# Nanobody variants against an archaeal glyceraldehyde 3-phosphate phosphatase

Target, glyceraldehyde 3-phosphate phosphatase from Archaea: MFNMNGLDGVKGVLFDCYKTLIDIKTDESSTKTYEPISRWLMYHGVKIAPDELMREYKWRCKEELDRRWERHSELKVEEIFSQICHQHASWPINDLTIGIEAARIFRSASLRRLQAFPQSLRMLQALNGYPLGIVSNGQRVFSELELKHLGLHDYFKFVIFSSDFGYKKPDGRIFLAGAQYLGLRPEEILYIGDSYENDINPSRGLGMKAMHINDAWKCFSSG

Starting nanobody, numbered sequentially along the chain: EVQLVESGGGLVQAGGSLGLSCSASGLTVSTNYMGWYRQAPGKQREFVARINDKGSIYYADTVKGRFTISRDNAKNTVYLQMNSLKPEDTAVYYCSSFDLDDNLYWGQGTLVTVSS

Folding the sequences together gives this model.
Amino acid sequence: MFNMNGLDGVKGVLFDCYKTLIDIKTDESSTKTYEPISRWLMYHGVKIAPDELMREYKWRCKEELDRRWERHSELKVEEIFSQICHQHASWPINDLTIGIEAARIFRSASLRRLQAFPQSLRMLQALNGYPLGIVSNGQRVFSELELKHLGLHDYFKFVIFSSDFGYKKPDGRIFLAGAQYLGLRPEEILYIGDSYENDINPSRGLGMKAMHINDAWKCFSSG
Amino acid sequence: EVQLVESGGGLVQAGGSLGLSCSASGLTVSTNYMGWYRQAPGKQREFVARINDKGSIYYADTVKGRFTISRDNAKNTVYLQMNSLKPEDTAVYYCSSFDLDDNLYWGQGTLVTVSS
């Protein structure tokens, strides 16, 4: 028996995305992931072989995260690809447009599994009476499209991605942004996520109620 | 044990030149990605130049045409030749390496001060 007494005063719900709503598996460490990107870039005047593209991507990501003055820094994948395209272009190109497209092709080529958890769909239906939002350590350039593809986007009043801010969970500021978008005090918010370190502990530390996704499924998805 | 040791920093007048070197031990310069970064007081570390294992060279826009990265594989050393220096180039300059196991290494840094 889960009792609803622990939800007294809750006026809105925030969700983690991946491993809470979306069942995902990717592979960004195989050269094969970079082959379609490398071929596509050729048609935009950007010459870089798949193995070099993988090494350049990893290098730039590591440097970008390391140079920031954030304990929990985050980058924009499309900016990394924009930098690579800028440096490897054979003729003048629109770095920003190509960077966005490259990021999406990269995500597409890396996907191995992408689906909604059935239990999470039932949970969202059960919680339909609350304003709902997402707070995710994701990349707006493709993560928002994945939510739309899976039919999840319309459940939410808003979606916050760490790529929007340059920092990510467990940084308290991103949770407070979620509270601000709901127009609620932390004490009025239930946070649901899959990670104690990134979701449960930091949201509770700000005064939110928090529930691991496994418990939330038991409470809300069975009926 | 990987070590990157920078040298050659100092005080130089605007318009002048200065050469930096980075001696590497515990890794091979020719098979790793090597780079130079700099950090001015109160600012985040920023990219300056890099050279990859295939010899491809890339520069930050702010230094392109003034700075030259090179390496000497026999001495296991990477260089940064800095010409037409500006006060804005004042920073601690760091050597970096990115190996085949995706490890990022940094040297201690060497201070370059450009006076007007």

All structures and binding effects are computational predictions, with no experimental measurements behind them.

## 1. I51M+F98Y

Binder I51 (CDR2) has no persistent contact, while F98 (CDR3) lies against target K58, W59 and K62 and makes a backbone hydrogen bond to R55. Predicted binding is reduced. The variant cannot be placed reliably. The added hydroxyl may fit poorly, though I51M could also contribute.

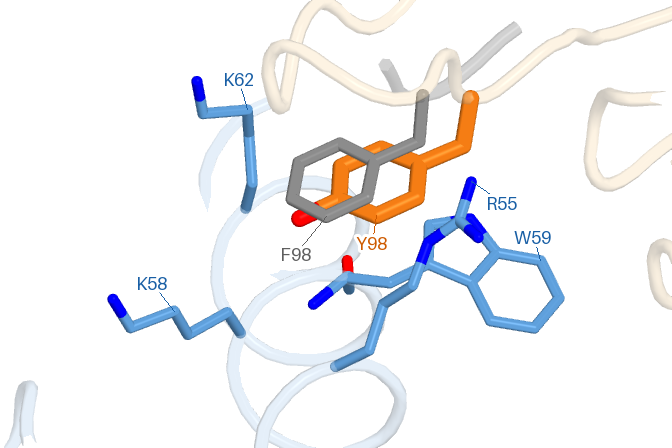
F98Y beside target R55, K58, W59 and K62, with the old side chain gray, the new one orange and target residues blue. Each close-up shows one of several predicted models, with close polar atoms joined by dashes; some don't hold up in repeat predictions, and the text doesn't count them.

## 2. Y33N+R50N

Binder Y33 (CDR1) rests on target R55 and W59; R50 (CDR2) touches W59 and the like-charged R60. The variant scores far below the starting design. Its placement is uncertain, perhaps because two short asparagines leave target W59 poorly covered.

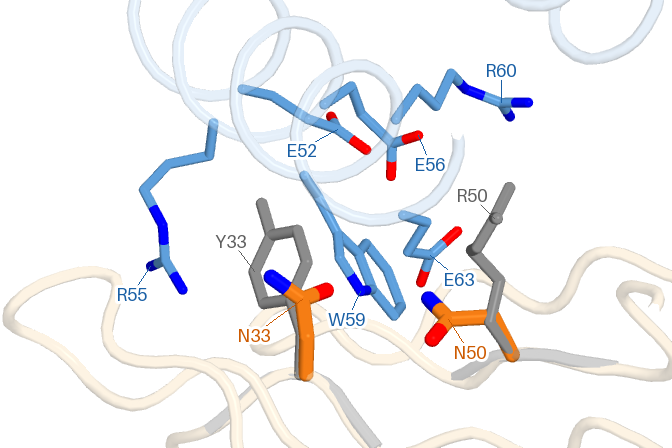
Y33N+R50N overlaid on the earlier pose, near target R55, E56, W59 and R60.

## 3. Y33R+R50Q

The same two binder residues, both touching target W59, become arginine and glutamine. Predicted binding is sharply reduced, and no dependable pose emerges. Long, flexible side chains may substitute poorly here, and R33 would bring positive charge near target R55.

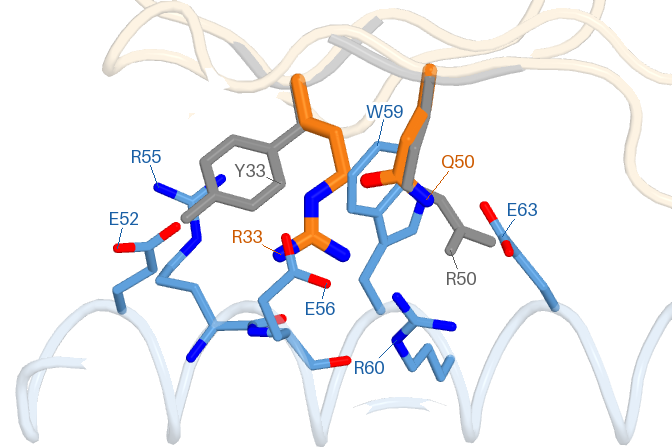
Y33R+R50Q overlaid on the earlier pose, near target R55, E56, W59 and R60.

## 4. Y33S+D99M

This step replaces binder Y33, which contacts target R55 and W59, and D99 (CDR3), which only grazes R55. The pair scores far below the start, with an unresolved binding mode. Losing the ring is a plausible cause, although D99M is not tested separately.

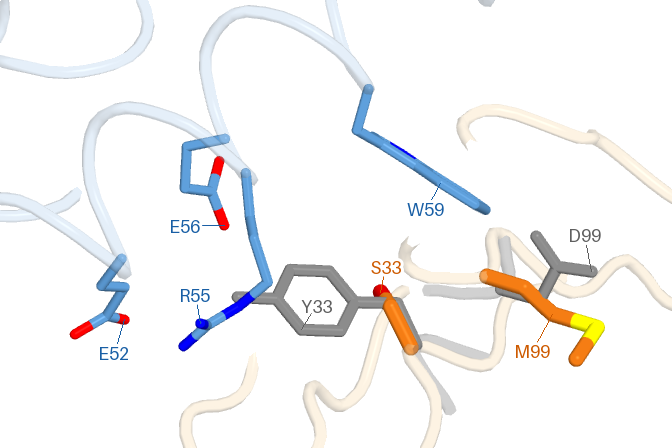
Y33S+D99M with target E52, R55, E56 and W59.

## 5. L104Q

Binder L104 (CDR3) nestles against target K62, E63 and D66. Glutamine greatly reduces predicted binding and leaves the pose uncertain. Although these target residues are charged, their carbon segments probably offer a surface better suited to leucine than to a polar amide.

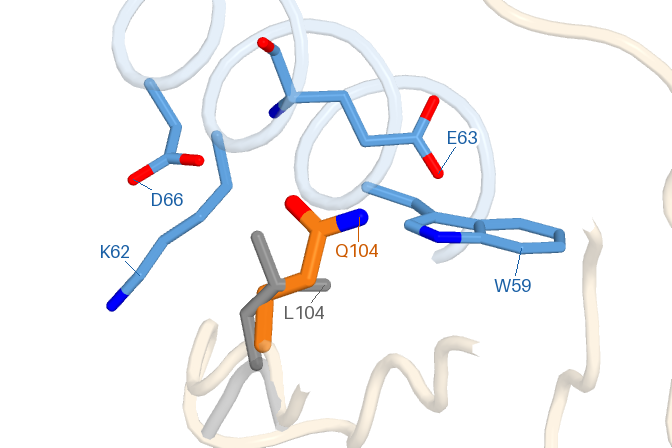
L104Q overlaid on the earlier pose, near target W59, K62, E63 and D66.

## 6. L104I

The same binder leucine, on target K62, E63 and D66, becomes its isomer. This variant scores below the start and lacks a reliable pose. Isoleucine branches closer to the backbone, so shape appears to matter alongside hydrophobicity.

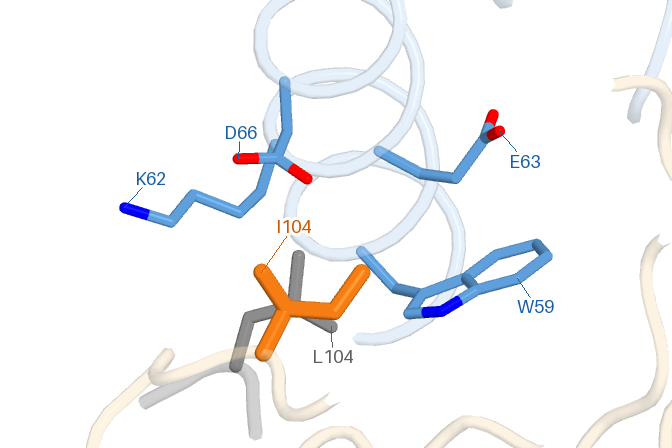
L104I with target W59, K62, E63 and D66.

## 7. D53Q+L104I

The replacement of binder L104, next to target K62, E63 and D66, is joined by one at D53 (CDR2), which has no lasting contact. Predicted binding is reduced, and the placement stays doubtful. L104I alone could account for this, so little is learned about D53Q.

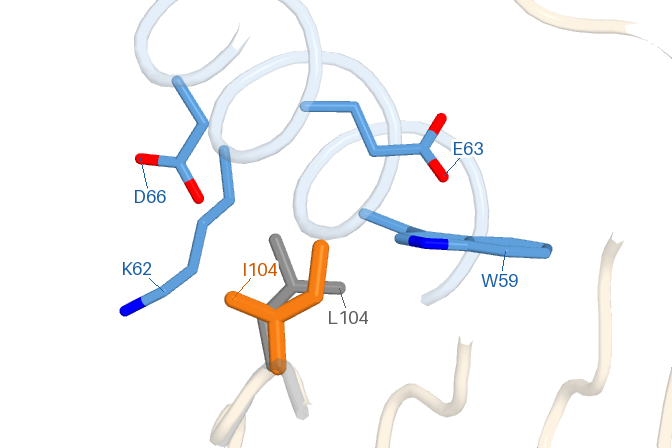
L104I, from the double variant, with target W59, K62, E63 and D66.

## 8. D53E+L100R

Binder D53 makes no stable contact, and L100 (CDR3) brushes target R55. Predicted binding is improved, and both replacements are carried forward.

E53 forms a salt bridge with target R55, while R100 brings a like charge near that arginine. Binder Y33 gains a hydrogen bond to target E56, F47 meets target W59, and D102 settles against target K58. Glutamate's longer reach is a plausible explanation, but neither replacement is isolated.

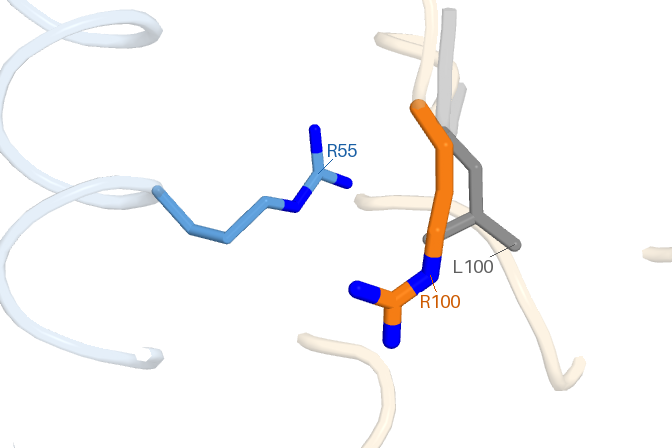
L100R beside target R55.

## 9. S56P+F98H

Binder S56 (CDR2) lightly touches target E52, while F98 sits among target R55, K58, W59 and K62. The variant scores far below the best design so far, and its pose is unreliable. Histidine offers a smaller, more polar ring, and proline may distort CDR2; either could be responsible.

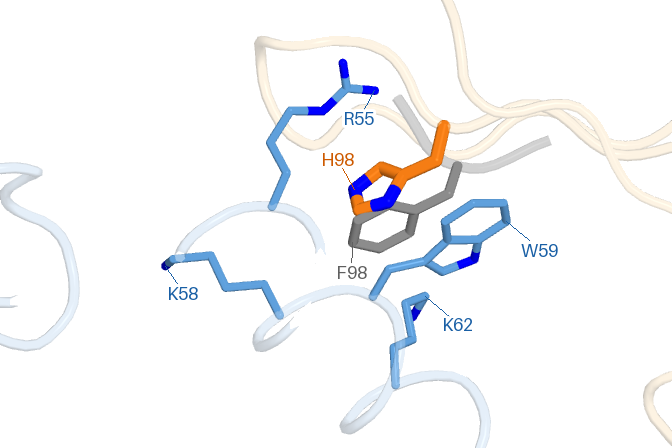
F98H with target R55, K58, W59 and K62.

## 10. Y33L

Binder Y33 now contacts target R55, E56 and W59, with a hydrogen bond to E56. Leucine reduces predicted binding. L33 retains only the W59 contact. Elsewhere, binder D61 gains a hydrogen bond to target H86, and Q44 loses contact with target W69. Nonpolar bulk seemingly supplies only part of what tyrosine's ring and hydroxyl provide.

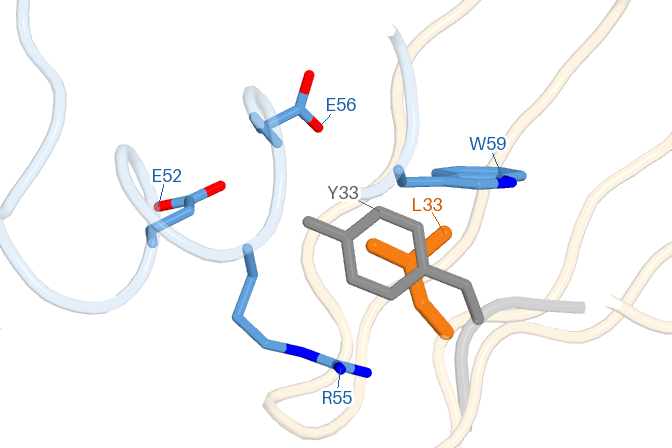
Y33L with target E52, R55, E56 and W59.

## 11. Y33E

Glutamate replaces the same binder tyrosine on target R55, E56 and W59. It scores far below the best design so far, with no trustworthy placement. Besides removing the ring, it would set a negative charge near target E56, which may outweigh any attraction to R55.

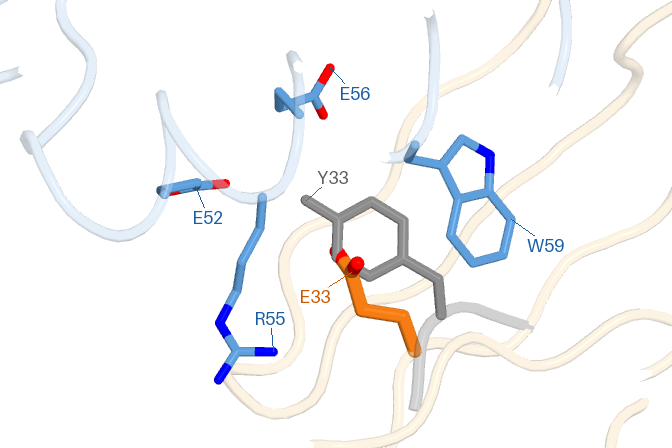
Y33E with target E52, R55, E56 and W59.

## 12. G35V

Binder G35 (CDR1) has no side chain and no consistent target contact. With valine, predicted binding is improved, and G35V is retained.

V35 rests against target W59, probably filling space beside the indole ring. Binder Y33 gains a hydrogen bond to the backbone of target E56 and R45 a salt bridge with target E63, while Q44 loses contact with target W69.

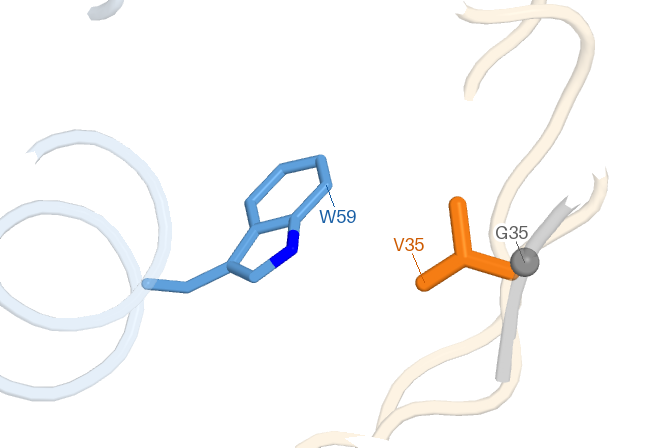
G35V beside target W59.

## 13. N52A+R100K

Binder N52 (CDR2) hydrogen-bonds to target E52, and R100 lies near the like-charged target R55. The pair scores below the best design so far.

A52 has no lasting contact, and K100 only skims target R55. New hydrogen bonds from binder Y37 to target W59 and from binder S56 to target E52 do not compensate. The lost asparagine bond may be responsible, though R100K could contribute.

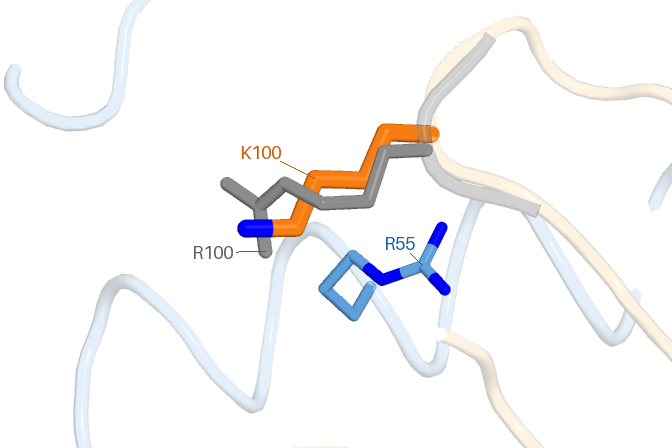
R100K beside target R55.

## 14. E53Y+K54N

In CDR2, binder E53 and K54 form salt bridges with target R55 and D51, respectively. Replacing both reduces predicted binding.

Y53 leans on target R55, and N54 scarcely reaches target E52. Binder Y33 loses a hydrogen bond to target E56, F98 loses its packing against target R55, and R50 approaches the like-charged target R60. Both salt bridges disappear, but their separate costs are unknown.

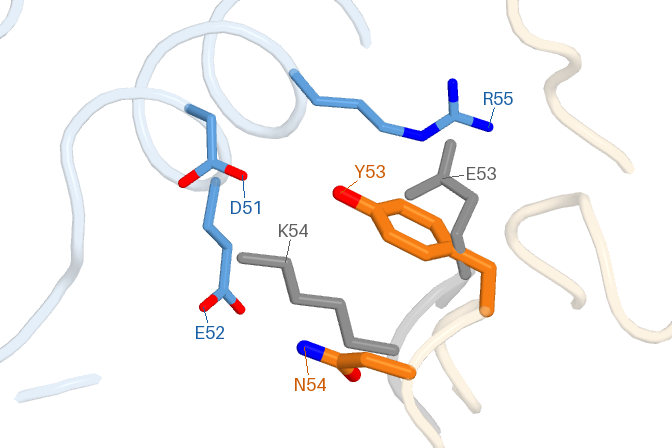
E53Y+K54N with target D51, E52 and R55.

## 15. D102E

Binder D102 (CDR3) forms salt bridges with target R55 and K58. Despite keeping the charge, glutamate scores far below the best design so far. The pose shifts, leaving E102 without a persistent partner. Bridging both basic residues may depend on aspartate's shorter length.

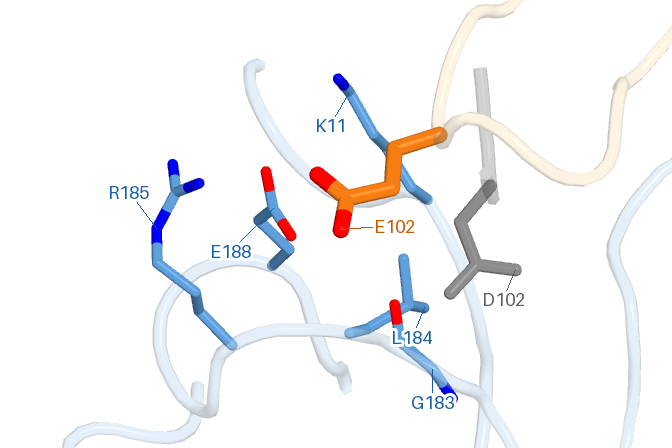
D102E with the earlier binder overlaid on the variant's pose, showing target K11, G183, L184, R185 and E188.

## 16. K54I+Y58K

Binder K54 pairs with target D51, and Y58 (CDR2) lies against target Q87. The variant scores above the best design so far, and both replacements are kept.

I54 makes only marginal contact with target E52, so the D51 salt bridge appears dispensable in this combination. Binder K58 hydrogen-bonds to the backbone of target Q87 and rests on Q87 and H88. Hydrogen bonds also appear from binder Y37 to target W59, and from the backbones of binder R45 and Y59 to target R67 and Q87, respectively. Lysine's reach and donor group may suit this helical patch, but the credit cannot be divided between the replacements.

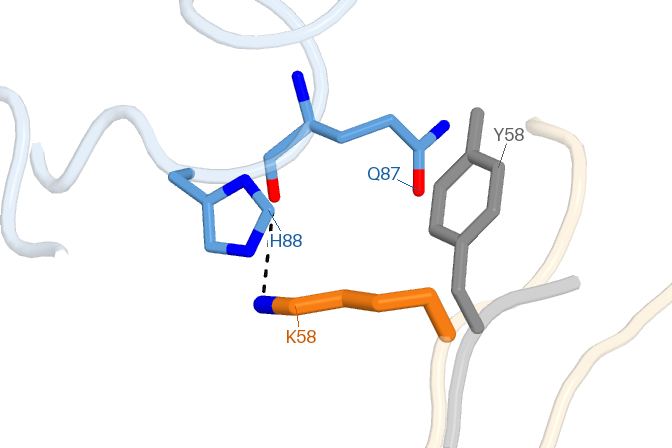
Y58K with target Q87 and H88.

## 17. F98R

Binder F98 remains lodged among target R55, K58, W59 and K62. Predicted binding is greatly reduced by arginine, and the pose becomes uncertain. The three basic target residues probably repel it. Together with the tyrosine and histidine variants, this suggests a preference for a nonpolar ring.

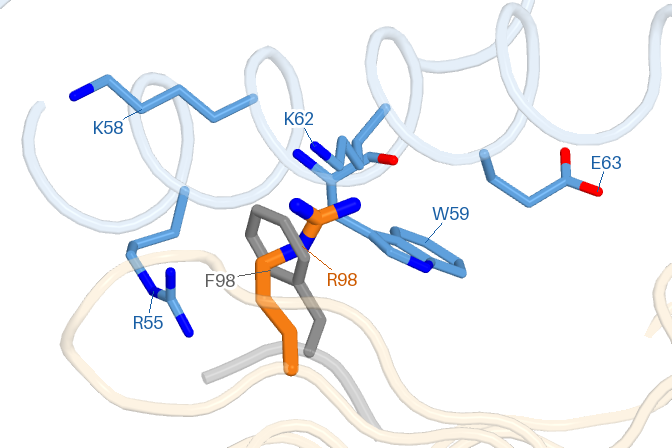
F98R overlaid on the earlier pose, near target R55, K58, W59, K62 and E63.

## 18. S56A+D102L

Binder S56 is at the fringe of target E52, while D102 bridges target R55 and K58. This pair scores far below the best design so far and cannot be positioned reliably. Leucine cannot form salt bridges, which is the likelier cause, although S56A is not isolated.

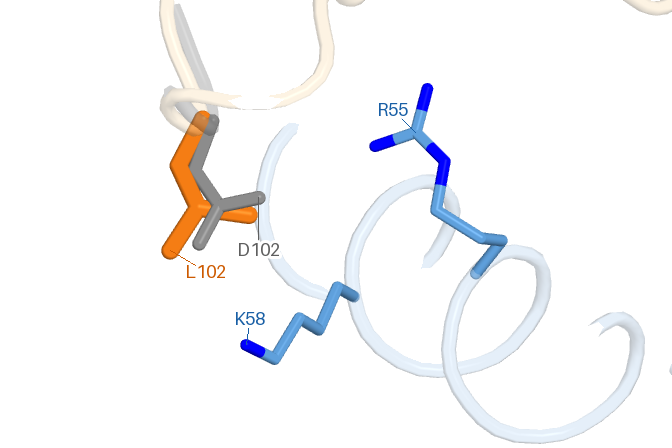
D102L overlaid on the earlier pose, near target R55 and K58.

## Final design and target preferences

The best design overall comes from step 16 and carries G35V+D53E+K54I+Y58K+L100R. It scores far above the start, with a confidently predicted interface.

Final sequence: EVQLVESGGGLVQAGGSLGLSCSASGLTVSTNYMVWYRQAPGKQREFVARINEIGSIKYADTVKGRFTISRDNAKNTVYLQMNSLKPEDTAVYYCSSFDRDDNLYWGQGTLVTVSS

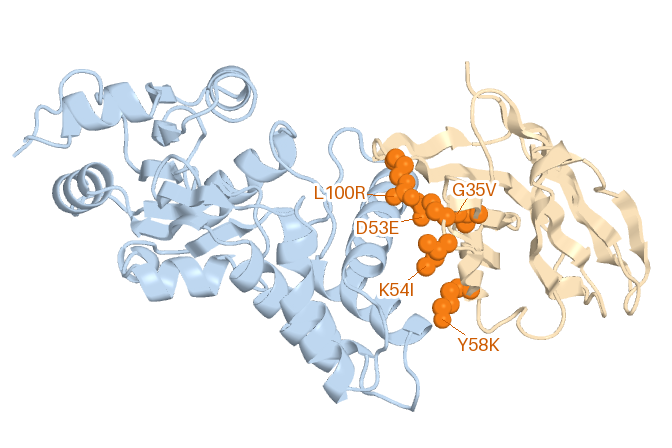
The final complex, with the target pale blue, the binder pale orange and side chains that differ from the start as orange spheres.

The predictions favor close coverage of a helical target surface centered on W59. The binder surrounds this tryptophan with Y33, V35, Y37, F47, R50 and F98. The preferred side chains are tyrosine at 33, which also hydrogen-bonds to target E56, valine over glycine at 35, and phenylalanine at 98. Leucine at binder position 104 suits target K62, E63 and D66.

Around this core, the models favor complementary charges of suitable length: binder E53 for target R55, and D102 for target R55 and K58. Binder R50 pairs with target E52 and E56, and framework R45 with target E63 and D66. Binder N52 hydrogen-bonds to target E52, while binder K58, Y59 and D61 engage target H86 to H88. Support for E53, I54, K58 and R100 comes only from paired replacements.

On the binder, the predictions argue against removing the ring at 33, adding polarity or charge at 98, and changing the length or charge of D102. Even the conservative replacements L104I and D102E reduce predicted binding, so shape deserves as much attention as chemical class.